Mutations in a nanobody designed against LsrG

The target is the bacterial autoinducer-2 (AI-2) modifying protein LsrG.

Target sequence: MYVVLVKFRARTEFAERFRALVYEQAANSLGREAACRRFDVAFDPNNGAAYLLYEVYDDRAAFDAHLQTEHFKVFDAAVRDGIESKEVSCWELADGNPR

Starting nanobody (the binder), numbered sequentially along the chain: DVQLVESGGGLVQAGGSLRLSCAASGFTFSDNAMYWGRQAPGKGREWVSGIYANGDGTAYASSVKGRFTISRDNAKNTLYLQMNNLKPEDTALYYCVKREVILDPGLGLAGVYDYWGQGTQVTVSS

Modelled complex:
């Protein structure tokens, strides 16, 4: 299993729109990509502009395919000018761990 | 209401073939990834195969890879599983599966779970 962690910080004036867009993206990946196993959206309750995404794919090829989906490209373009930062890290899920 | 109706199961000899179908309604089929699952006697439910909403990607459990082929016809709202070179261990109730993703405007992702149809029985005799 291929794990992707994404940390976003949205600009304050964009934060409410970012929230709608990131939940829609999570729903699209979960609903449209058979190899997307998990897509959790976590937020900082004390900072409405900060988000953590926990994503699990079958393998790296499934994550590469995720990046090529139309729904991801629409999301990525829609948030690009409204985010202050994006940090991506990629991990392998150890054998026997729950998904 | 989501409805998933499987058909095409039956009794077949080892080495034989079957094609399963799933008629889907109550949602936008072409916007949804679809899956096949199965449950063998005395066993838990097991994932078998999945296909992307647009049909461009597929995934298979290692036990069926190379023998089973998942496909979809988005114009007919139908999911398929072509099963070749069937083995006795493939005997199971086969289910069409859709992931339900509930998006609440105030809460975000309010629920994620799998919706399973009623199933179609596949029995492979030696």
């Amino acid at each position: 299993m291929y794990v992707v962690l994404v940390k976003f910080r949205a600009r304050t004036e964009f934060a409410e729109r970012f929230r709608a867009l990131v939940y829609e993206q999570a729903a699209n990946s979960l609903g449209r990509e058979a190899a997307c196993r998990r897509f959790d959206v976590a937020f900082d309750p004390n900072n409405g502009a900060a988000y953590l995404l926990y994503e699990v794919y079958d393998d790296r090829a499934a994550f590469d395919a995720h990046l090529q989906t139309e729904h991801f490209k629409v999301f990525d373009a829609a948030v690009r000018d409204g985010i202050e930062s994006k940090e991506v890290s990629c991990w392998e899920l150890a054998d026997g761990n729950p998904r | 209401d989501v409805q998933l109706v499987e058909s095409g199961g039956g009794l077949v000899q080892a080495g034989g073939s079957l094609r399963l179908s799933c008629a889907a309604s109550g949602f936008t089929f072409s916007d949804n990834a679809m899956y096949w699952g199965r449950q063998a006697p005395g066993k838990g439910r097991e994932w078998v195969s999945g296909i992307y909403a647009n049909g461009d990607g597929t995934a298979y459990a290692s036990s069926v890879k190379g023998r089973f082929t998942i496909s979809r016809d988005n114009a007919k709202n139908t999911l398929y599983l072509q099963m070749n070179n069937l083995k006795p261990e493939d005997t199971a109730l086969y289910y069409c599966v859709k992931r339900e993703v509930i998006l609440d405007p105030g809460l975000g992702l309010a629920g994620v779970y799998d919706y399973w149809g009623q199933g179609t029985q596949v029995t492979v005799s030696s």

All structures, and all judgments of whether binding rises, falls or holds, are computed rather than measured.

Trial 1. The binder changes from Y to N at position 52 in CDR2 and from P to I at position 105 in CDR3. Y52 lies against the target loop E33, A34 and A35, and P105 makes a backbone hydrogen bond to target R19. Predicted binding worsens sharply, and the starting design remains the incumbent, the best so far. The variant has no reliable pose. Losing the broad aromatic surface against the loop is a plausible cause, but the two mutations are not separated.

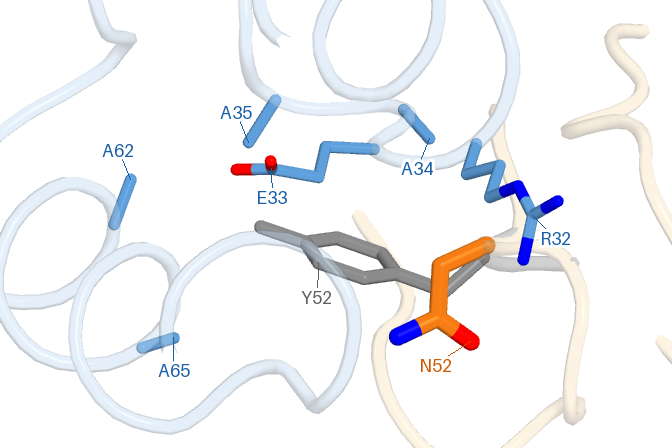
Y to N at position 52, overlaid on the earlier pose near target E33, A34 and A35, with the old side chain gray, the new one orange and target residues blue. Throughout, dashed lines are the polar contacts of just the one model drawn; the text follows the consensus of the predictions, so the two can differ.

Trial 2. The mutation is A to L at position 110, a CDR3 site with no consistent target contact. Against the incumbent, the prediction is roughly a tie, and the mutation is not kept. Leucine makes no consistent contact either, which probably explains why its extra bulk matters little.

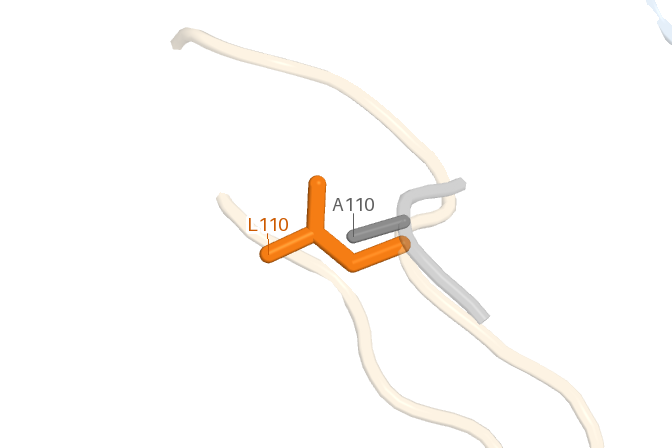
A to L at position 110, with no target residue near enough to be drawn.

Trial 3. This trial pairs G to S at position 50 in CDR2 with L to F at position 109 in CDR3. G50 grazes target A34, and L109 rests on A26 and A27 of the target helix. Of the two designs, the incumbent is predicted to be the better binder. S50 still only grazes A34, while F109 adds target L30 to the leucine's contacts. Binder D31 gains packing against target R32, but framework W47 loses target R37. The larger side chains may shift how the binder sits, though neither can be singled out.

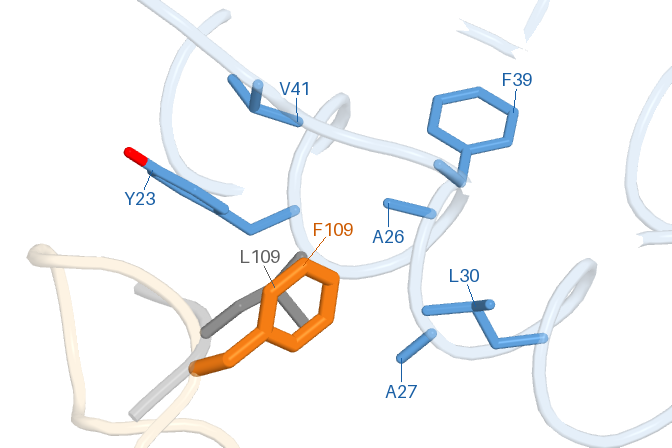
L to F at position 109, beside target A26, A27 and L30.

Trial 4. The binder changes from V to I at position 101 and from A to L at position 110. V101, in CDR3, sits against target A27 and L30, while A110 has no stable partner. The sequence containing both mutations is predicted to bind more tightly and becomes the incumbent. I101 touches the same residues, and L110 still has no consistent contact. Since L110 alone was neutral, the gain probably comes from isoleucine, by itself or with L110. Its extra carbon may fit this nonpolar helix face more snugly.

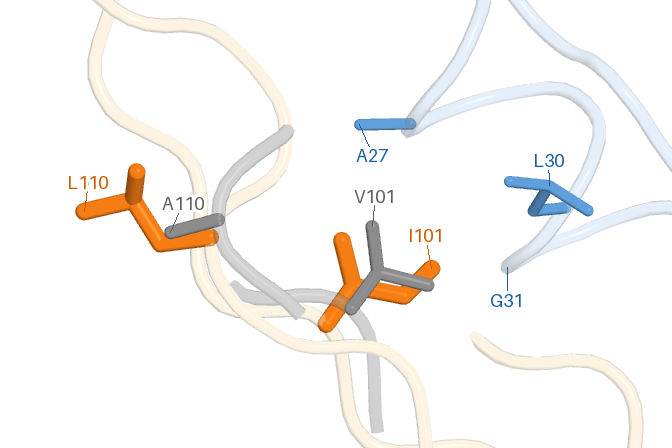
V to I at position 101 and A to L at position 110, with target A27, L30 and G31.

Trial 5. The mutations, both in CDR3, are R to I at position 99 and G to V at position 106. R99 hydrogen-bonds to the backbone of target L30 and C36 and also leans on L30. G106 lightly brushes target R19 and Y23. Predicted binding deteriorates greatly, and no dependable pose emerges. An isoleucine side chain cannot donate arginine's hydrogen bonds, a likely cost, although V106 may contribute.

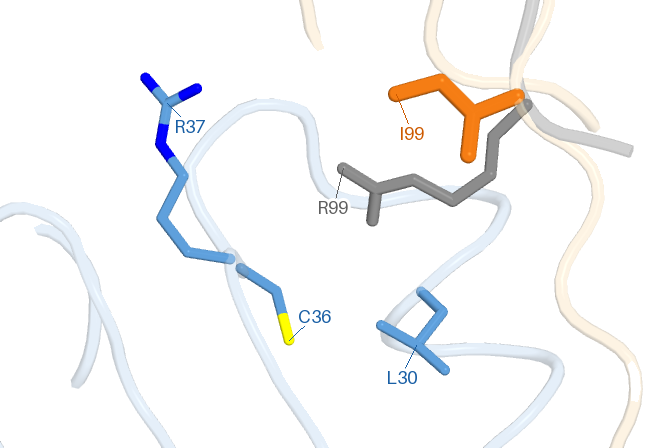
R to I at position 99, overlaid on the earlier pose near target L30, C36 and R37.

Trial 6. The mutation is G to P at position 108, a CDR3 site in marginal contact with target Y23. The predicted advantage goes to the incumbent by a wide margin. The variant cannot be placed with confidence, so contacts offer no explanation. Proline restricts the backbone far more than glycine, which may not suit the loop in this particular sequence.

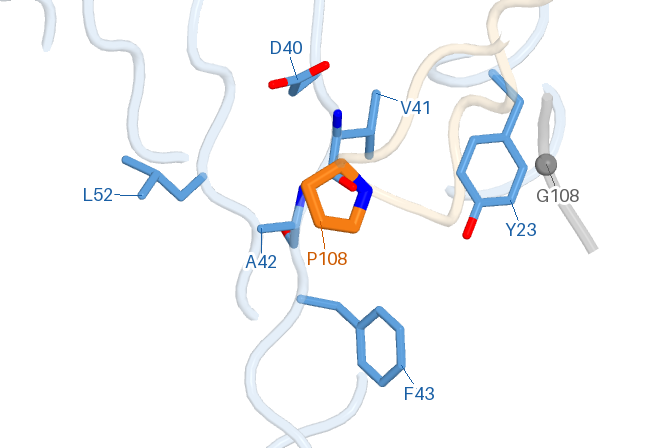
G to P at position 108, overlaid on the earlier pose near target Y23, V41 and F43.

Trial 7. The binder changes from G to Y at position 50 and from I to Y at position 101. G50 just reaches target A34, and I101 covers target A27 and L30. Of the two designs, the incumbent is predicted to bind far better. The variant has no well-defined pose. Either aromatic ring could crowd a site that held a smaller residue.

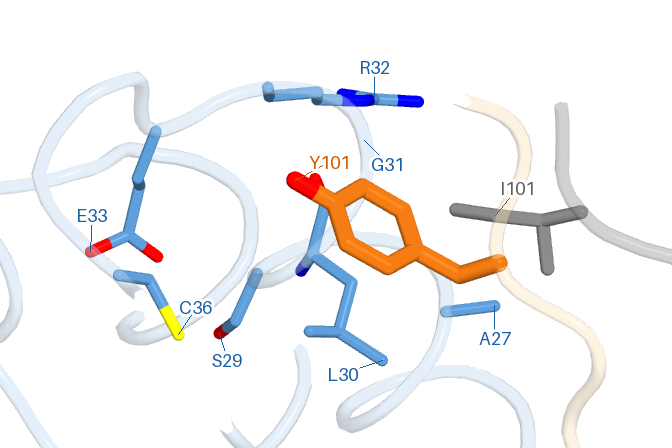
I to Y at position 101, overlaid on the earlier pose near target A27, L30 and G31.

Trial 8. This trial combines A to P at position 33 in CDR1 with L to F at position 109. A33 forms a backbone-to-backbone hydrogen bond with target G31 and touches R32 and A34, while L109 rests on target A27. The variant is predicted to bind much more loosely. P33 contacts G31, R32 and A34 without the hydrogen bond, and F109 only skims target Y23. Binder A53 loses its backbone bond and packing with target R32. New contacts, from binder A59 to target A35 and D58 and from binder I101 to target G31, apparently do not compensate. Proline lacks a backbone NH and may disrupt the pairing at the helix end, though its effect is not isolated.

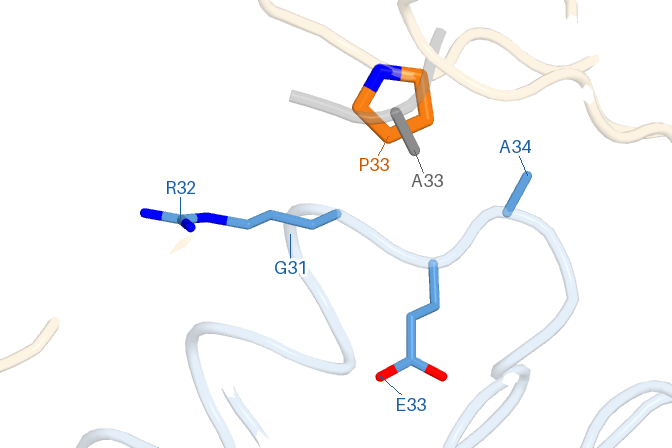
A to P at position 33, beside target G31, R32 and A34.

Trial 9. The mutations are A to Q at position 33 and A to Q at position 53 in CDR2. These alanines bond through their backbones to target G31 and R32, respectively. Both touch R32, and A33 also touches A34. Predicted binding falls steeply, with no trustworthy pose. Backbone pairing requires a close approach, which one or both longer side chains may prevent.

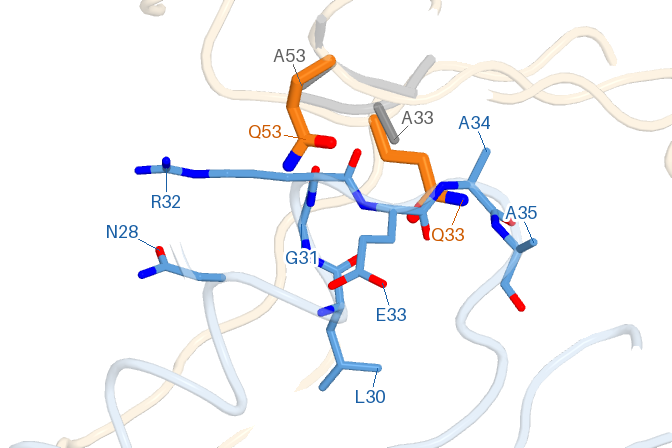
A to Q at positions 33 and 53, overlaid on the earlier pose near target G31, R32 and A34.

Trial 10. The mutation is G to R at position 106, where glycine makes only glancing contact with target R19 and Y23. Against the incumbent, the predicted advantage goes to the variant, which replaces it. R106 makes the same faint contacts, so these do not explain the gain. Replacing a flexible glycine might steady the loop, or the added charge might help at a distance.

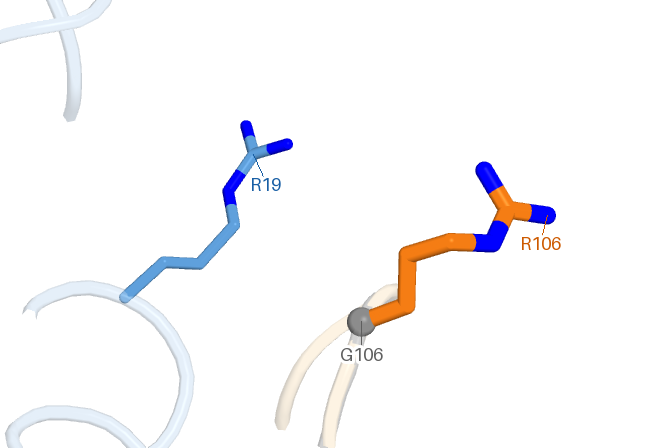
G to R at position 106, near target R19.

Trial 11. The binder changes from R to M at position 99 and from L to W at position 107 in CDR3. R99 bonds to the backbone of target L30 and C36, and L107 grazes target Y23. The incumbent is by far the better predicted binder of the two. No reliable pose is found. Methionine is long and flexible like arginine but lacks its hydrogen-bond donors, which may be the problem, as may the bulk of W107.

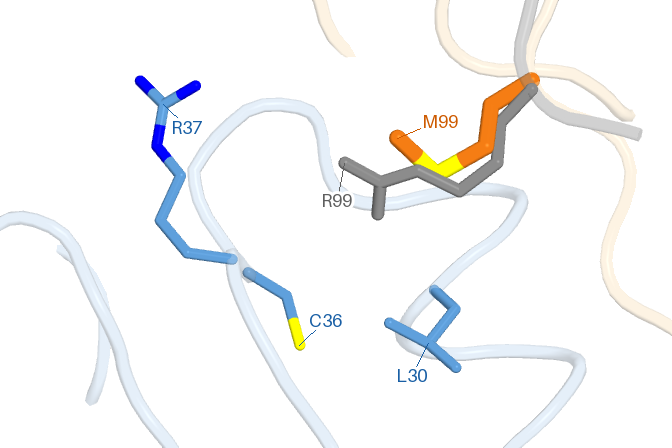
R to M at position 99, overlaid on the earlier pose near target L30, C36 and R37.

Trial 12. The mutation is Y to R at position 52, where the ring lies along target E33, A34 and A35. The sequence containing R52 is predicted to bind far more weakly and has no dependable pose. This single mutation shows that the position matters. Despite the nearby acidic E33, the alanine-rich loop seems to favor a flat aromatic surface over a flexible charged one.

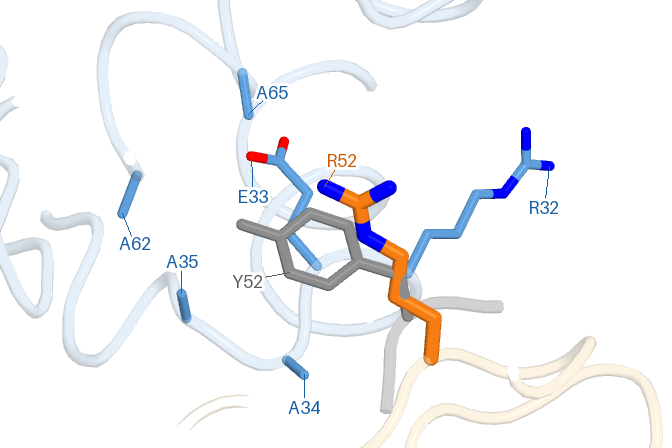
Y to R at position 52, near target E33, A34 and A35.

Trial 13. The mutation is P to W at position 105. In the incumbent, this proline lightly touches target R19, A20 and Y23. Predicted binding worsens, and the mutation is dropped. W105 packs against target E24 instead. The large ring may fit poorly where proline sat and settle farther along the helix.

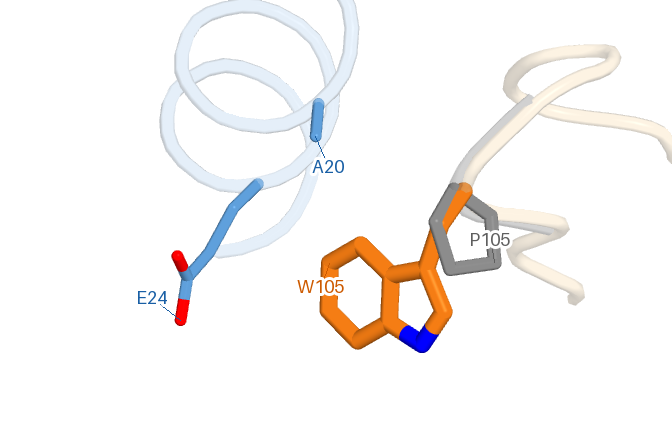
P to W at position 105, with target A20 and E24.

Trial 14. This trial pairs Y to D at position 52 with R to L at position 99. Y52 covers target E33 to A35, and R99 bonds to the backbone of target L30 and C36. The prediction strongly favors the incumbent, and the variant's pose is unresolved. The pair removes both the aromatic surface and the hydrogen-bond donors, and aspartate may also repel target E33. Their separate costs are unknown.

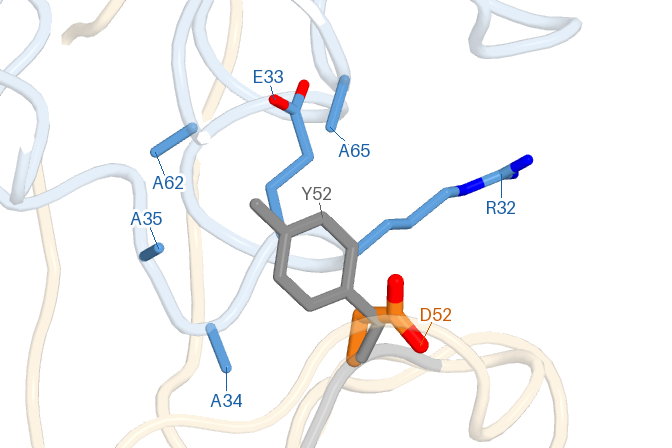
Y to D at position 52, overlaid on the earlier pose near target E33, A34 and A35.

Trial 15. The mutations are I to V at position 101 and D to G at position 104 in CDR3. I101 sits on target A27 and L30, and D104 brushes target Y23. Of the two designs, the incumbent is expected to bind much better. V101 keeps both partners, while G104 has no consistent contact. Binder L110 gains target A27 and L30, but binder L109 leaves A27 and binder R99 loses its hydrogen bond to L30. A smaller side chain at 101 and a more flexible backbone at 104 may together unsettle the loop.

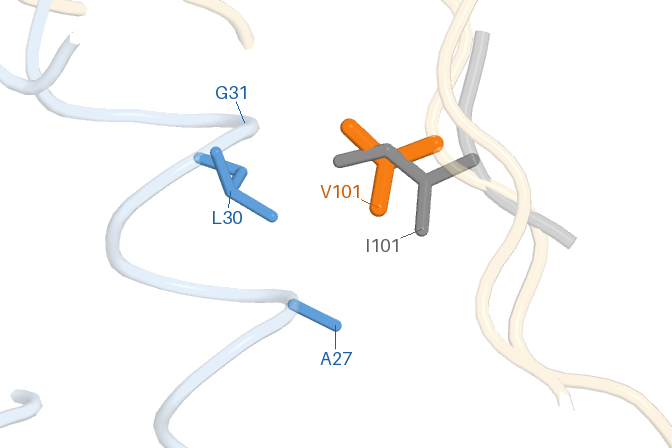
I to V at position 101, beside target A27, L30 and G31.

Trial 16. The binder changes from D to L at position 104 and from P to I at position 105. Both old residues graze target Y23, and P105 also skims R19 and A20. The variant is predicted to bind about as tightly as the incumbent and is not adopted. L104 has no stable partner, but I105 makes a backbone hydrogen bond to target R19 and packs against A20, Y23 and E24. Binder L110 gains target Y23, A27 and L30 as binder L109 loses A27. The extra contacts bring no clear net benefit. Isoleucine's tolerance here suggests that N52 was the main liability in trial 1.

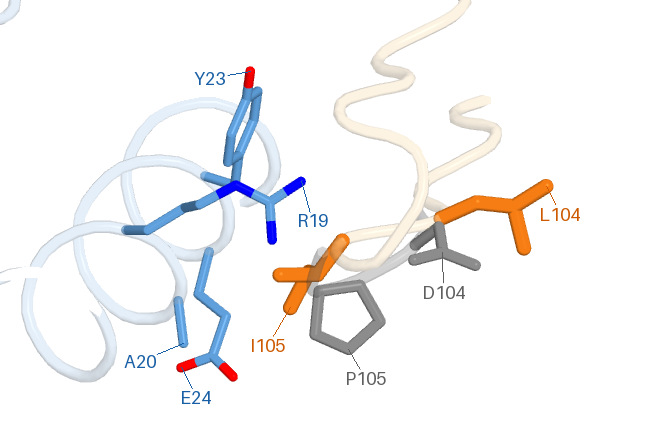
P to I at position 105 and D to L at position 104, with target R19, A20, Y23 and E24.

Trial 17. The mutations, both in CDR3, are L to M at position 103 and G to P at position 108. L103 lies against target Y23 and A27, and G108 just reaches Y23. Predicted binding improves, and the variant becomes the incumbent. M103 keeps both partners and adds target E24, while P108 packs against target Y23 and the strand residue F43. Binder P105 settles onto target R19, A20 and Y23, and binder L109 leaves A27. Proline rings pack well against aromatics, and flexible methionine may make room for that fit. Because P108 alone was very unfavorable in trial 6, its effect appears to depend on M103, R106 or both.

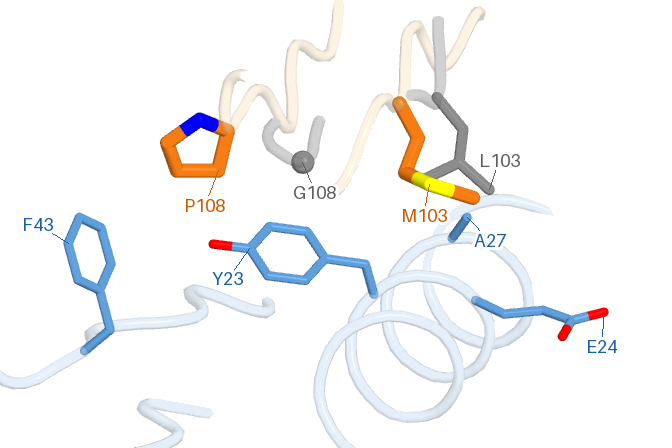
L to M at position 103 and G to P at position 108, with target Y23, E24, A27 and F43.

Trial 18. This trial combines A to R at position 33 with R to D at position 106. A33 pairs with the backbone of target G31 and touches R32 and A34. In the incumbent, R106 now forms a salt bridge with target E16, although it also lies near the like-charged R19. The incumbent holds a large predicted advantage, and the variant has no reliable pose. R33 may crowd the backbone pairing and repel target R32, while D106 would replace attraction to E16 with repulsion. Either could account for the loss.

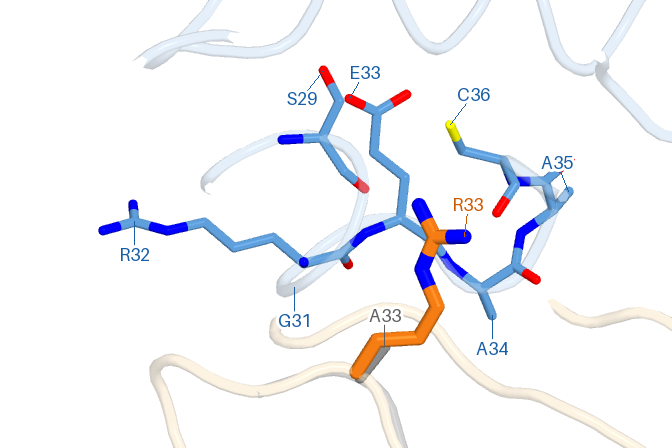
A to R at position 33, overlaid on the earlier pose near target G31, R32 and A34.

Trial 19. The mutation is G to R at position 50, which lightly touches target A34. Of the two designs, the incumbent is predicted to be much the better binder. The variant cannot be confidently placed. There is probably little room here, and arginine would also bring positive charge near target R37. Limited space would fit the losses with serine and tyrosine too, though both came with other mutations.

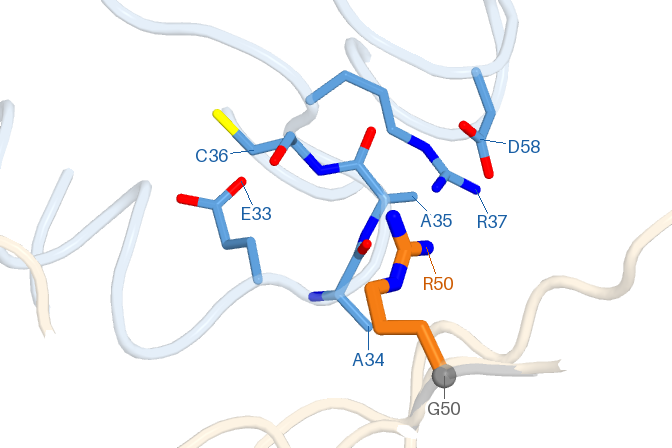
G to R at position 50, overlaid on the earlier pose near target A34, R37 and D58.

The best design overall comes from trial 17. It carries V to I at position 101, L to M at position 103, G to R at position 106, G to P at position 108 and A to L at position 110, all in CDR3. It is predicted to bind far better than the starting design, with a confidently modelled interface.

Final sequence: DVQLVESGGGLVQAGGSLRLSCAASGFTFSDNAMYWGRQAPGKGREWVSGIYANGDGTAYASSVKGRFTISRDNAKNTLYLQMNNLKPEDTALYYCVKREIIMDPRLPLLGVYDYWGQGTQVTVSS

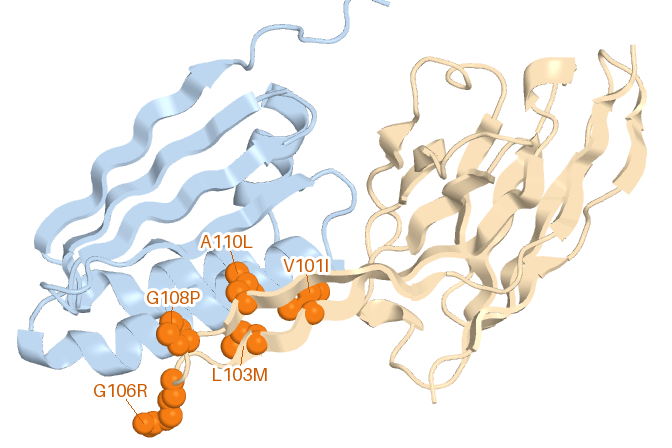
The whole final complex, with the target pale blue, the binder pale orange and side chains that differ from the start as orange spheres.

At the target's helix end and following loop, G31 to C36, the predictions favor a close fit. Binder A33 and A53 pair with the backbone of G31 and R32, and small side chains appear to suit both sites. Binder Y52 supplies an aromatic surface for E33 to A35, with binder Y35 on target A34 and binder W47 on target R37. Binder R99 donates hydrogen bonds to the backbone of target L30 and C36, and position 50 fares best as glycine.

Along the target helix, the predictions favor medium-sized nonpolar side chains. Binder I101, M103, P105, L110 and V112 together cover the face from R19 to L30, and binder P108 meets target Y23 and F43, though it is favorable only in the later sequence. At the edge, arginine at binder position 106 reaches target E16.

The predictions most directly disfavor arginine at binder positions 50 and 52 and tryptophan at 105. Paired mutations also argue, less conclusively, against proline or long side chains at 33, nonpolar replacements at 99, small polar residues at 52, glycine at 104, aspartate at 106 and aromatic rings at 101 or 109.